The target is a DUF1428 domain-containing protein from Bacillaceae: MAHLLVYLYKIKPEAKEKFLEISAKTNKKFQEYGGVTEQIFKLSPSSKNYGISLIPEKLDVKEDEELWIGLLHFQSEEHVRITMEDFDSDKEVNELLNEFVAHVAPLDHILFGEFVSEHTTIKR

The starting binder is a 114-residue nanobody (VHH): QVQLVESGGGLVQAGGSLRLSCAASGSNLIFLQRGWYRQAPGKQRELVAAIPGNGAIEYADSVKGRFTLSRDNAKNTVYLQMNSLKPEDTAVYYCNVEGFLSYWGQGTQVTVSS

In silico complex, binder last:
């Protein structure tokens, strides 16, 4: 079953350049270890709400913060395990993540969820 | 790869003290959540104490005021100071580190005699 790792980042605008710089470097490592890329998107300042609750309110995103999403798509649980085992033990990655927490966003400004695809057959 | 080595277990009389150590190697992520769990014979593994990289240390109710968790980031090590030990503290104590994966040590035996 496919696995989708979702990260939500609450960061200040002045940290945007550092956020993207670190993300580019960690993505080289994701490519190396698992052939995957964390796709990064900034929450649009759009007023569209589609008649439902907005994410920033539910996540207590402050007026001086931006919300970003990172998406990592894996083919299986094993694909996640193999990739992340190498990622966790890479000293360069470790230093980048320590720098991220120190200068971009503290841990309590990062939310994580791992989603698993339910197997469905769609006939066309 | 990430490895955890526990030390400091042993036999001690009730009311005594022990200090457990858990040294991590293969990773220098100083912000990772670290903790100690214990498992007595015939019981489920339970949380004893956890220190997140950013946030308050959590203790099981049964050990509050008696156990103190601390960390030394320069040595990539966490310590569990265990005071006023009781026979019900007898268990195998396991170190845990939460990276992108969950990592566990091999366990160290603590035996508290009455």
């Amino acid at each position: 079953m496919a696995h989708l790792l979702v990260y939500l980042y609450k960061i200040k605008p002045e940290a945007k350049e550092k956020f993207l710089e670190i993300s580019a470097k960690t993505n080289k490592k994701f490519q190396e270890y698992g052939g995957v890329t964390e796709q990064i998107f900034k929450l649009s300042p759009s007023s569209k709400n589609y008649g439902i609750s907005l994410i920033p309110e539910k996540l207590d995103v402050k007026e001086d913060e931006e919300l970003w999403i990172g998406l990592l798509h894996f083919q299986s649980e094993e694909h996640v395990r193999i990739t992340m085992e190498d990622f966790d033990s890479d000293k360069e990655v470790n230093e980048l993540l320590n720098e991220f927490v120190a200068h971009v966003a503290p841990l309590d400004h990062i939310l994580f969820g791992e989603f698993v695809s339910e197997h469905t057959t769609i006939k066309r | 790869q990430v490895q955890l080595v526990e030390s400091g277990g042993g036999l001690v009389q009730a009311g005594g003290s022990l200090r457990l150590s858990c040294a991590a190697s293969g990773s220098n992520l100083i912000f990772l959540q670290r903790g100690w769990y214990r498992q007595a014979p015939g019981k489920q593994r339970e949380l004893v104490a956890a220190i997140p990289g950013n946030g308050a240390i959590e203790y099981a109710d049964s050990v509050k005021g008696r156990f103190t968790l601390s960390r030394d980031n320069a040595k990539n090590t966490v310590y569990l100071q265990m005071n006023s030990l009781k026979p019900e503290d007898t268990a195998v104590y396991y170190c845990n580190v939460e990276g992108f994966l969950s990592y566990w040590g091999q366990g160290t035996q603590v035996t508290v005699s009455s």

The target site spans helical residues from Arg81 to Val101, the strand residue Tyr7, and a loop from Pro106 to Asp108. It mixes hydrophobic side chains (Met84, Phe87, Leu97, Leu107) with polar and charged ones (Glu85, Asp88, Asn94, Asn98).

Nothing here is measured: every structure and outcome is a computed prediction. Each variant is made from the best design so far, the parent, and compared with it. Numbering is sequential along each chain, not an antibody scheme, and CDR1, CDR2 and CDR3 are the nanobody's binding loops.

## Variant 1

What do Gly26Asp and Ser27Thr in CDR1 do alongside Tyr103Phe in CDR3?

Result: The variant underperforms in silico. Neither it nor the starting design can be placed reliably on the target, so contacts cannot explain why.

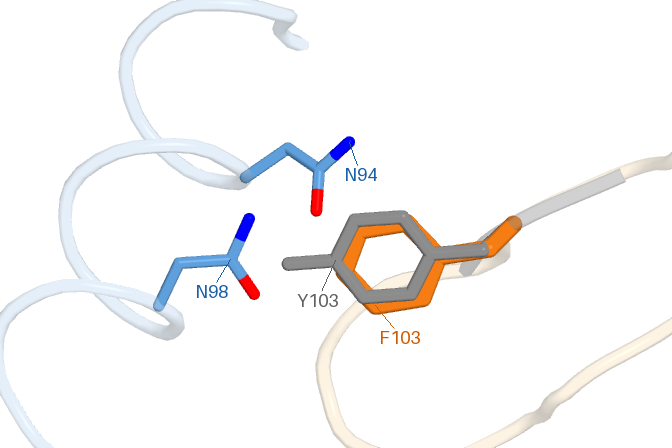
Tyr103Phe, with the old binder overlaid on the new pose, the old side chain gray, the new one orange, and target Asn94 and Asn98 blue. Here and below, any dashes link polar atoms that lie close in one sampled model; the discussion ignores those that don't recur across predictions.

## Variant 2

How does Leu101Pro in CDR3 fare?

Result: It is predicted to bind worse. Proline restricts the backbone and removes an amide hydrogen, but without a dependable pose for either design, the cause stays open.

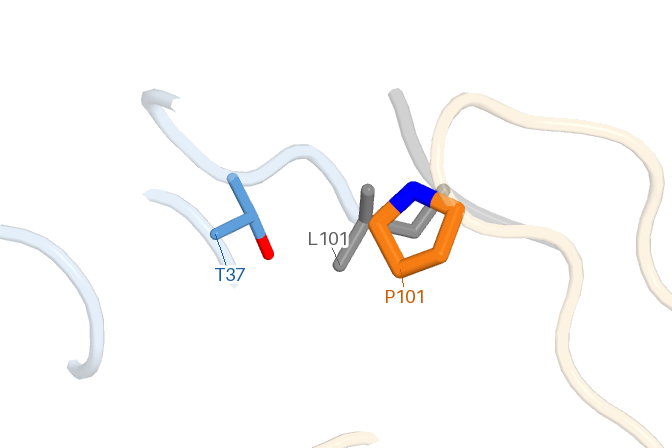
Leu101Pro with target Thr37, the old binder overlaid on the new pose.

## Variant 3

What happens with Gly99Ser and Phe100Leu in CDR3?

Result: The calculation disfavors the pair. There is still no trustworthy pose to interpret, and the starting design remains the parent.

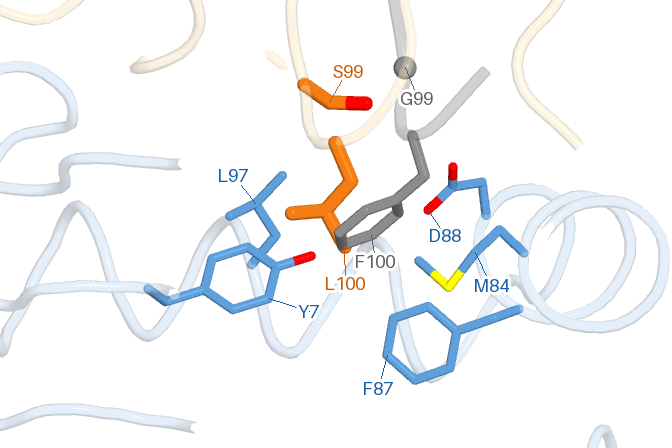
Phe100Leu and Gly99Ser with target Tyr7, Met84, Phe87, Asp88 and Leu97.

## Variant 4

What does Leu29Tyr do in CDR1?

Result: It outperforms the start in silico and becomes the parent. A credible pose emerges, with Tyr29 resting against target Asp88 and hydrogen-bonding to its backbone. Tyrosine's ring and hydroxyl may help settle the binder at this stage.

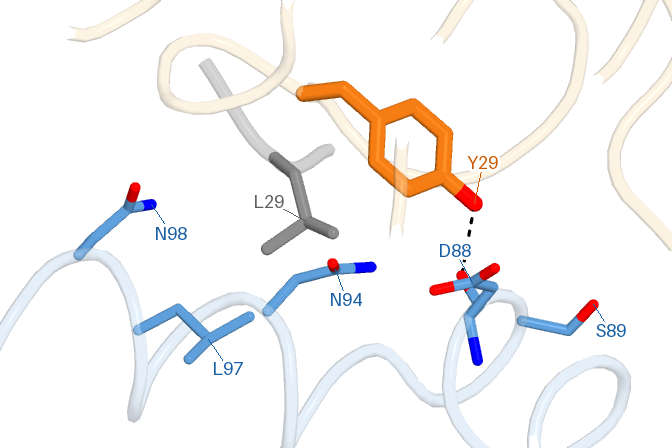
Leu29Tyr with target Asp88, Ser89, Asn94, Leu97 and Asn98.

## Variant 5

How does a larger ring, Phe31Trp, affect CDR1?

Result: Predicted binding is about the same, so Phe31 stays. Phenylalanine touches target Asn98, while tryptophan also reaches Leu97, Val101 and Leu107. Binder Val2, Tyr29 and Ile30 gain contacts too, yet none of this adds up to an advantage.

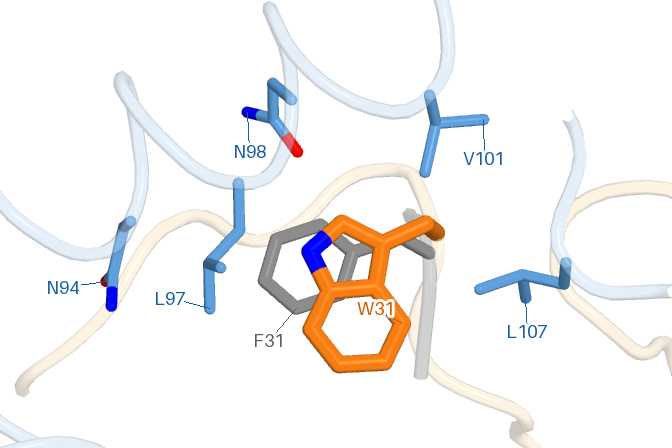
Phe31Trp with target Leu97, Asn98, Val101 and Leu107.

## Variant 6

What follows from Leu101Asn and Tyr103Arg in CDR3?

Result: The pair is strongly disfavored by the calculation, and the pose becomes uncertain. In the parent, Leu101 lies against target Arg81, Met84 and Glu85, while its backbone and Tyr103 both hydrogen-bond to target Asp88. The polar replacements probably disrupt this arrangement, though their effects cannot be separated.

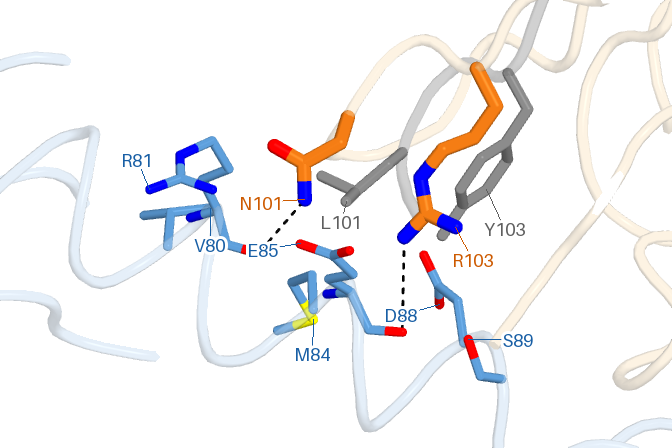
Leu101Asn and Tyr103Arg with target Arg81, Met84, Glu85 and Asp88.

## Variant 7

How do Ile30Phe, Asn54Ala and Gly99Lys, one in each CDR, fare together?

Result: The variant is predicted to bind better, and all three carry forward. Ile30 touched target Asn98, whereas Phe30 meets the hydrophobic Leu97, Val101 and Leu107. Position 54 trades a glancing contact with target Leu107 for packing against Asp108. Where Gly99 grazed target Asp88, Lys99 leans on it and hydrogen-bonds to its backbone and to Asn94. Any of these could contribute.

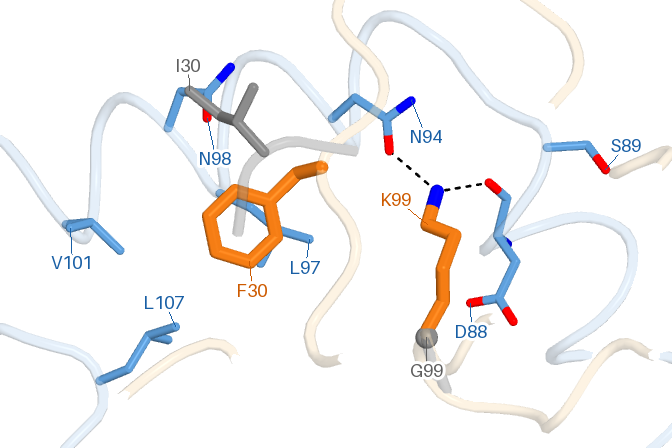
Ile30Phe and Gly99Lys with target Asp88, Asn94, Leu97, Val101 and Leu107.

## Variant 8

What about Leu101Glu with Tyr103Leu in CDR3?

Result: This variant underperforms by a wide margin in silico, with no reliable pose. Glu101 would bring negative charge near target Glu85, and leucine's side chain cannot replace Tyr103's hydrogen bond to target Asp88. Both are plausible costs.

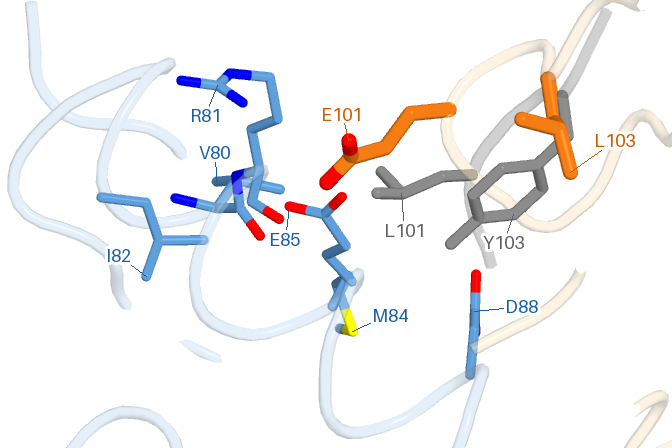
Leu101Glu and Tyr103Leu overlaid on the parent's pose, with target Arg81, Met84, Glu85 and Asp88.

## Variant 9

What do Leu32Phe in CDR1 and Ala54Asp in CDR2 change?

Result: The calculation strongly favors them, and both join the parent. Phe32 keeps leucine's contact with target Leu107. Ala54 touched target Asp108, but Asp54 sits against Pro106 and Leu107 and hydrogen-bonds to the Leu107 backbone. Binder Phe30 also leaves target Val101 and gains Asn94 and Asn98. The pair may fit the target loop more closely, though neither substitution can claim the credit alone.

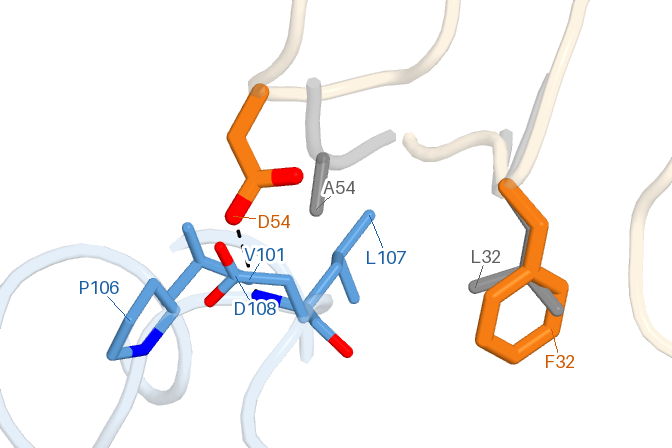
Ala54Asp and Leu32Phe with target Pro106, Leu107 and Asp108, the old binder overlaid on the new pose.

## Variant 10

What if Tyr29Leu and Lys99Gly restore two starting residues?

Result: Predicted binding is worse. Position 29 loses the hydrogen bond its backbone now makes to target Asn98. Gly99 gives up lysine's bond to target Asn94 and only brushes Asp88, while binder Phe100 loses target Tyr7. Either reversion could be responsible.

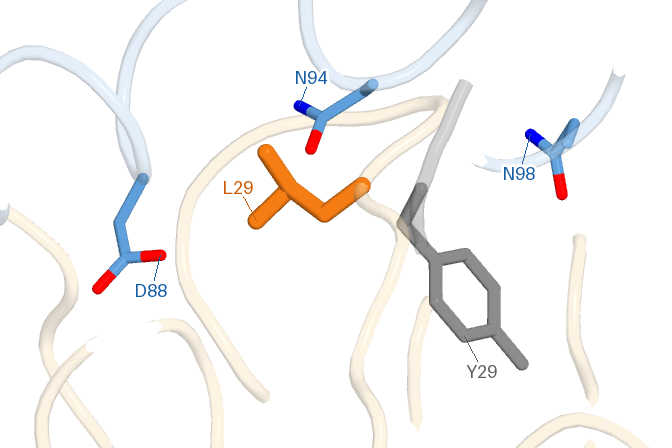
Tyr29Leu with target Asp88, Asn94 and Asn98.

## Variant 11

How does CDR1 respond to Tyr29Thr and Phe30Gln?

Result: The variant is predicted to bind far worse and cannot be placed with confidence. The parent's Phe30 covers target Asn94, Leu97, Asn98 and Leu107, and polar glutamine probably suits those leucines poorly. Replacing Tyr29 may also contribute.

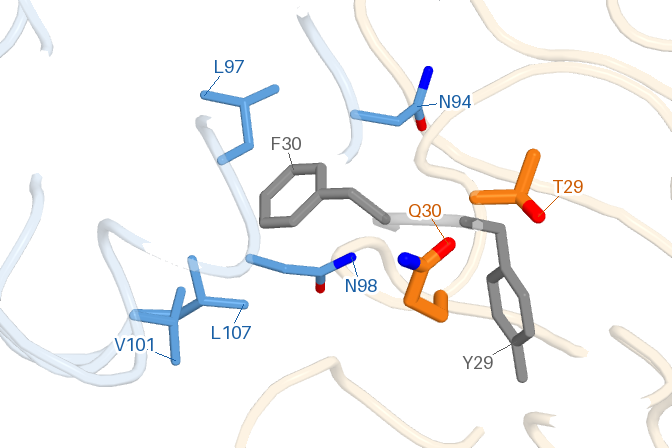
Phe30Gln and Tyr29Thr overlaid on the parent's pose, with target Asn94, Leu97, Asn98 and Leu107.

## Variant 12

What comes of Tyr29Asp in CDR1 with Gly53Asn in CDR2?

Result: The pair outperforms the parent in silico and is kept. Asn53 packs against target Leu107, which glycine hardly reached. Asp29 loses the backbone hydrogen bond to target Asn98, and binder Asp54 loses contact with target Pro106. The new packing may outweigh these losses, and tyrosine at 29 is evidently dispensable in this combination.

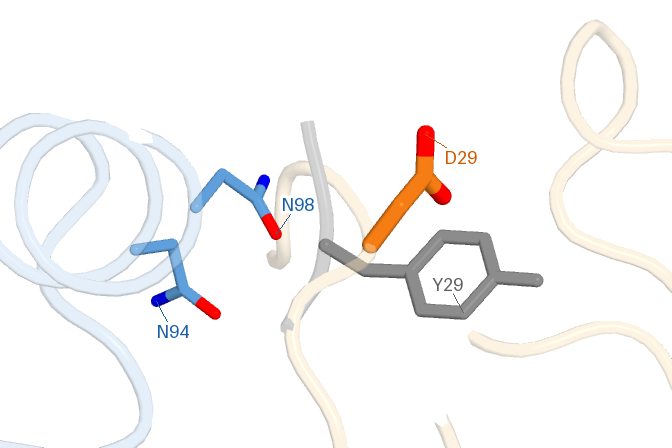
Tyr29Asp with target Asn94 and Asn98.

## Variant 13

What is the effect of Asn28Thr in CDR1?

Result: The calculation finds little difference, so Asn28 stays. Threonine makes lighter contact with target Asn94, and binder Val2 loses target Asp88, suggesting that neither contact matters much.

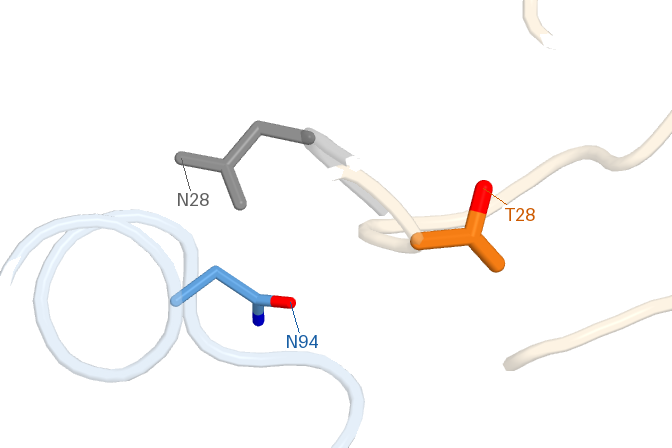
Asn28Thr with target Asn94, the old binder overlaid on the new pose.

## Variant 14

How do Phe30Leu in CDR1 and Phe100Tyr in CDR3 fare?

Result: They are heavily disfavored by the calculation. Leu30 still packs against target Leu97 and gains a backbone hydrogen bond to Asn94, but loses the ring's packing against Asn94, Asn98 and Leu107. Tyr100 retains target Tyr7, Met84, Phe87 and Asp88 but loses Leu97. Binder Asp54 also ends up near the like-charged target Asp108. Thinner packing and repulsion could both play a part.

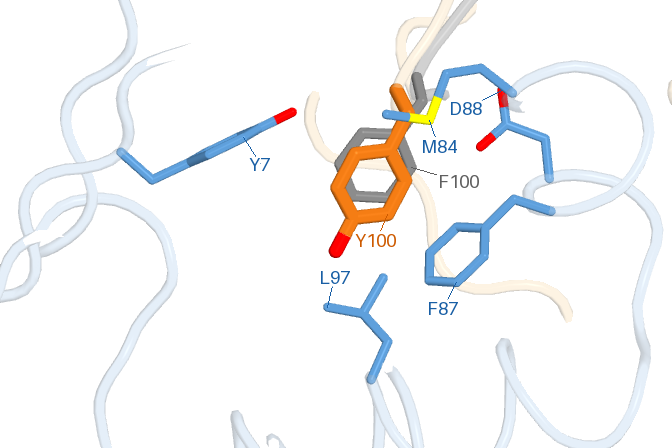
Phe100Tyr with target Tyr7, Met84, Phe87, Asp88 and Leu97.

## Variant 15

What do Phe30Met and Phe32Tyr do to CDR1?

Result: Predicted binding is much worse. Met30 only skims target Asn98, and Tyr32 loses target Leu107 without finding another lasting contact. Binder Asn53 loses its packing against that leucine, and Asp54 its hydrogen bond. The grip on the target loop seems to loosen, and new contacts from binder Asp29 and Phe100 do not compensate.

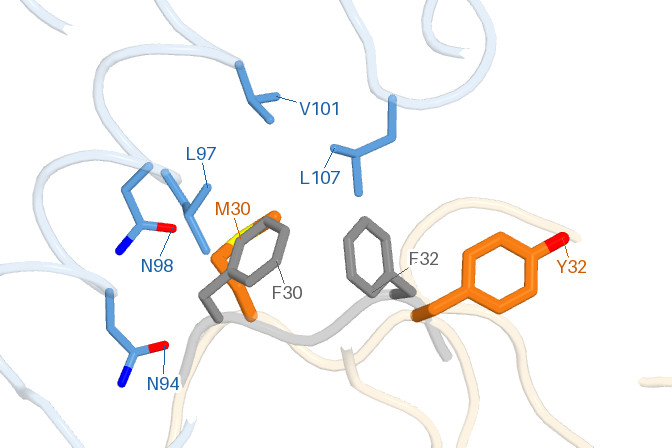
Phe30Met and Phe32Tyr with target Leu97, Asn98, Val101 and Leu107.

## Variant 16

What happens when Asp54Glu in CDR2 accompanies Tyr103Arg in CDR3?

Result: The variant sharply underperforms in silico. Glu54 keeps the hydrogen bond to target Leu107 and touches Pro106. Arg103 replaces tyrosine's hydrogen bond to target Asp88 with salt bridges to Glu85 and Asp88. These contacts look attractive and do not explain the drop.

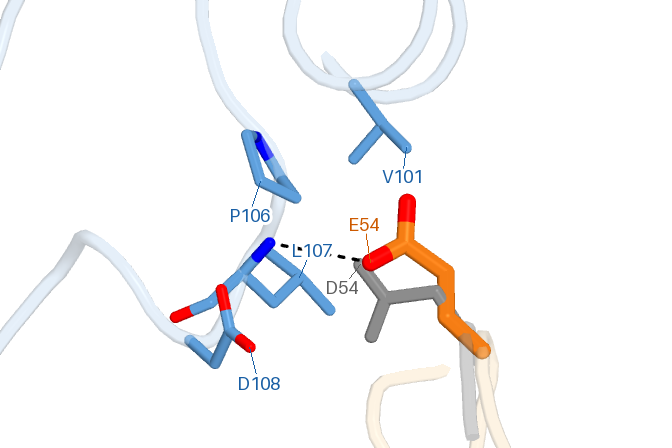
Asp54Glu with target Val101, Pro106, Leu107 and Asp108.

## Variant 17

What does Asp54Glu do alone?

Result: Predicted binding is essentially unchanged, and Asp54 stays. The longer acid shifts its packing from target Leu107 to Pro106 while preserving the hydrogen bond. This points to Tyr103Arg as the source of the previous loss, perhaps because a flexible, charged side chain cannot reproduce tyrosine's fit.

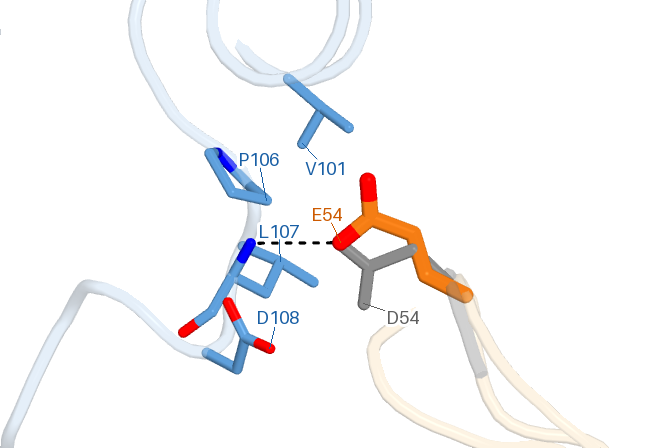
Asp54Glu alone, with target Val101, Pro106, Leu107 and Asp108.

## Variant 18

How do Asn53Phe in CDR2 and Tyr103Asn in CDR3 compare with the parent?

Result: The calculation strongly disfavors them and yields no dependable pose. Phenylalanine may crowd target Leu107 where Asn53 fitted, or Asn103 may be too short to engage target Asp88 as tyrosine does.

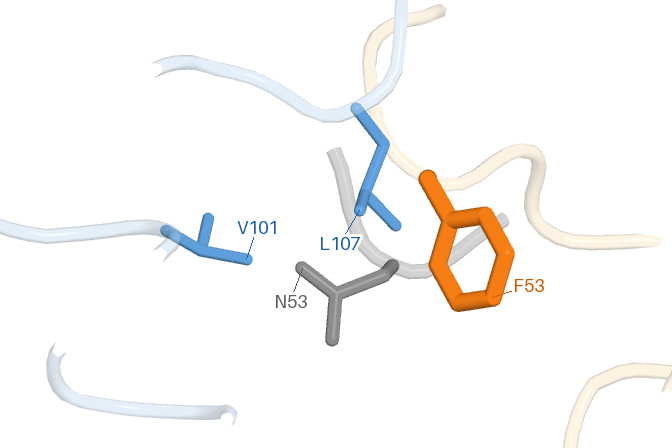
Asn53Phe overlaid on the parent's pose, with target Val101 and Leu107.

## Variant 19

What about Asp29Leu in CDR1 with Tyr103His in CDR3?

Result: This pair is predicted to bind far worse. Position 29 only grazes target Asn94 and Asn98 either way. His103 keeps a hydrogen bond to target Asp88 but loses tyrosine's packing, and binder Phe30 trades target Asn94 for Val101. The lost packing at 103 is a plausible cause, though it is not isolated.

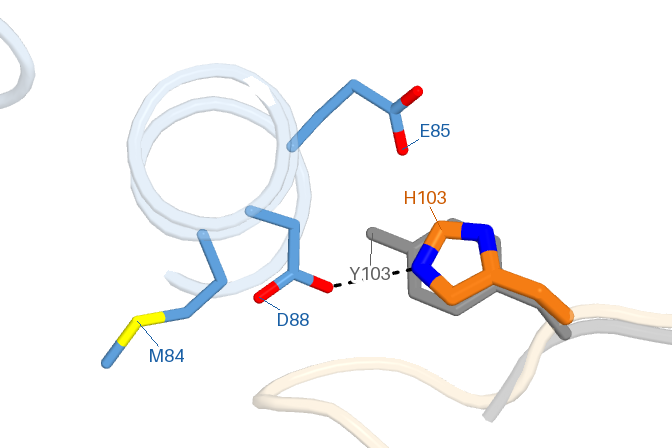
Tyr103His with target Met84, Glu85 and Asp88.

## What this target wants

The best design is variant 12, which has a confidently modelled interface and is predicted to bind far better than the start. It carries Leu29Asp, Ile30Phe, Leu32Phe, Gly53Asn, Asn54Asp and Gly99Lys.

Its sequence is: QVQLVESGGGLVQAGGSLRLSCAASGSNDFFFQRGWYRQAPGKQRELVAAIPNDGAIEYADSVKGRFTLSRDNAKNTVYLQMNSLKPEDTAVYYCNVEKFLSYWGQGTQVTVSS

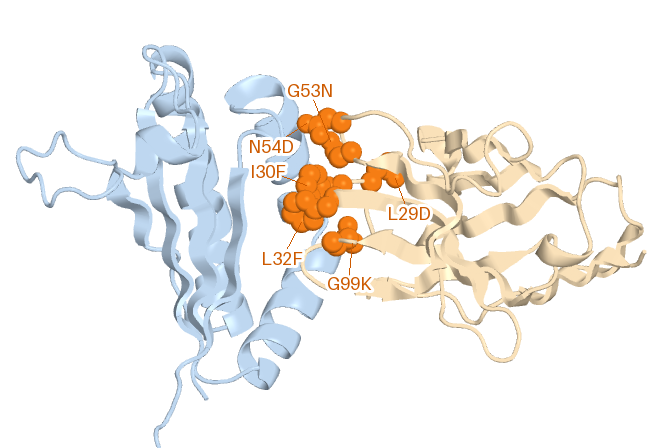
The final complex, with the target pale blue, the binder pale orange, and side chains that differ from the start as orange spheres.

The predictions favor a CDR3 gathered around target Asp88. Binder Phe100 and Leu101 hydrogen-bond to it through their backbones, while their hydrophobic side chains cover the surface around target Met84. Tyr103 both packs against and hydrogen-bonds to that aspartate, and Lys99 reaches across it to target Asn94.

Around target Leu97 and Leu107, the predictions favor phenylalanines at binder positions 30 and 32, a modest side chain such as asparagine at 53, and either aspartate or glutamate at 54 to bond with the target loop's backbone. Binder positions 28 and 31 each tolerate the conservative substitution tried, and 29 ends up at the edge of the interface.

The calculations argue against replacing binder Phe30, Phe32, Phe100, Leu101 or Tyr103, though most of that evidence comes from combined substitutions. They also caution against chasing contacts for their own sake: tryptophan at 31 touches more of the target for no predicted gain, and arginine at 103 appears costly despite its salt bridges.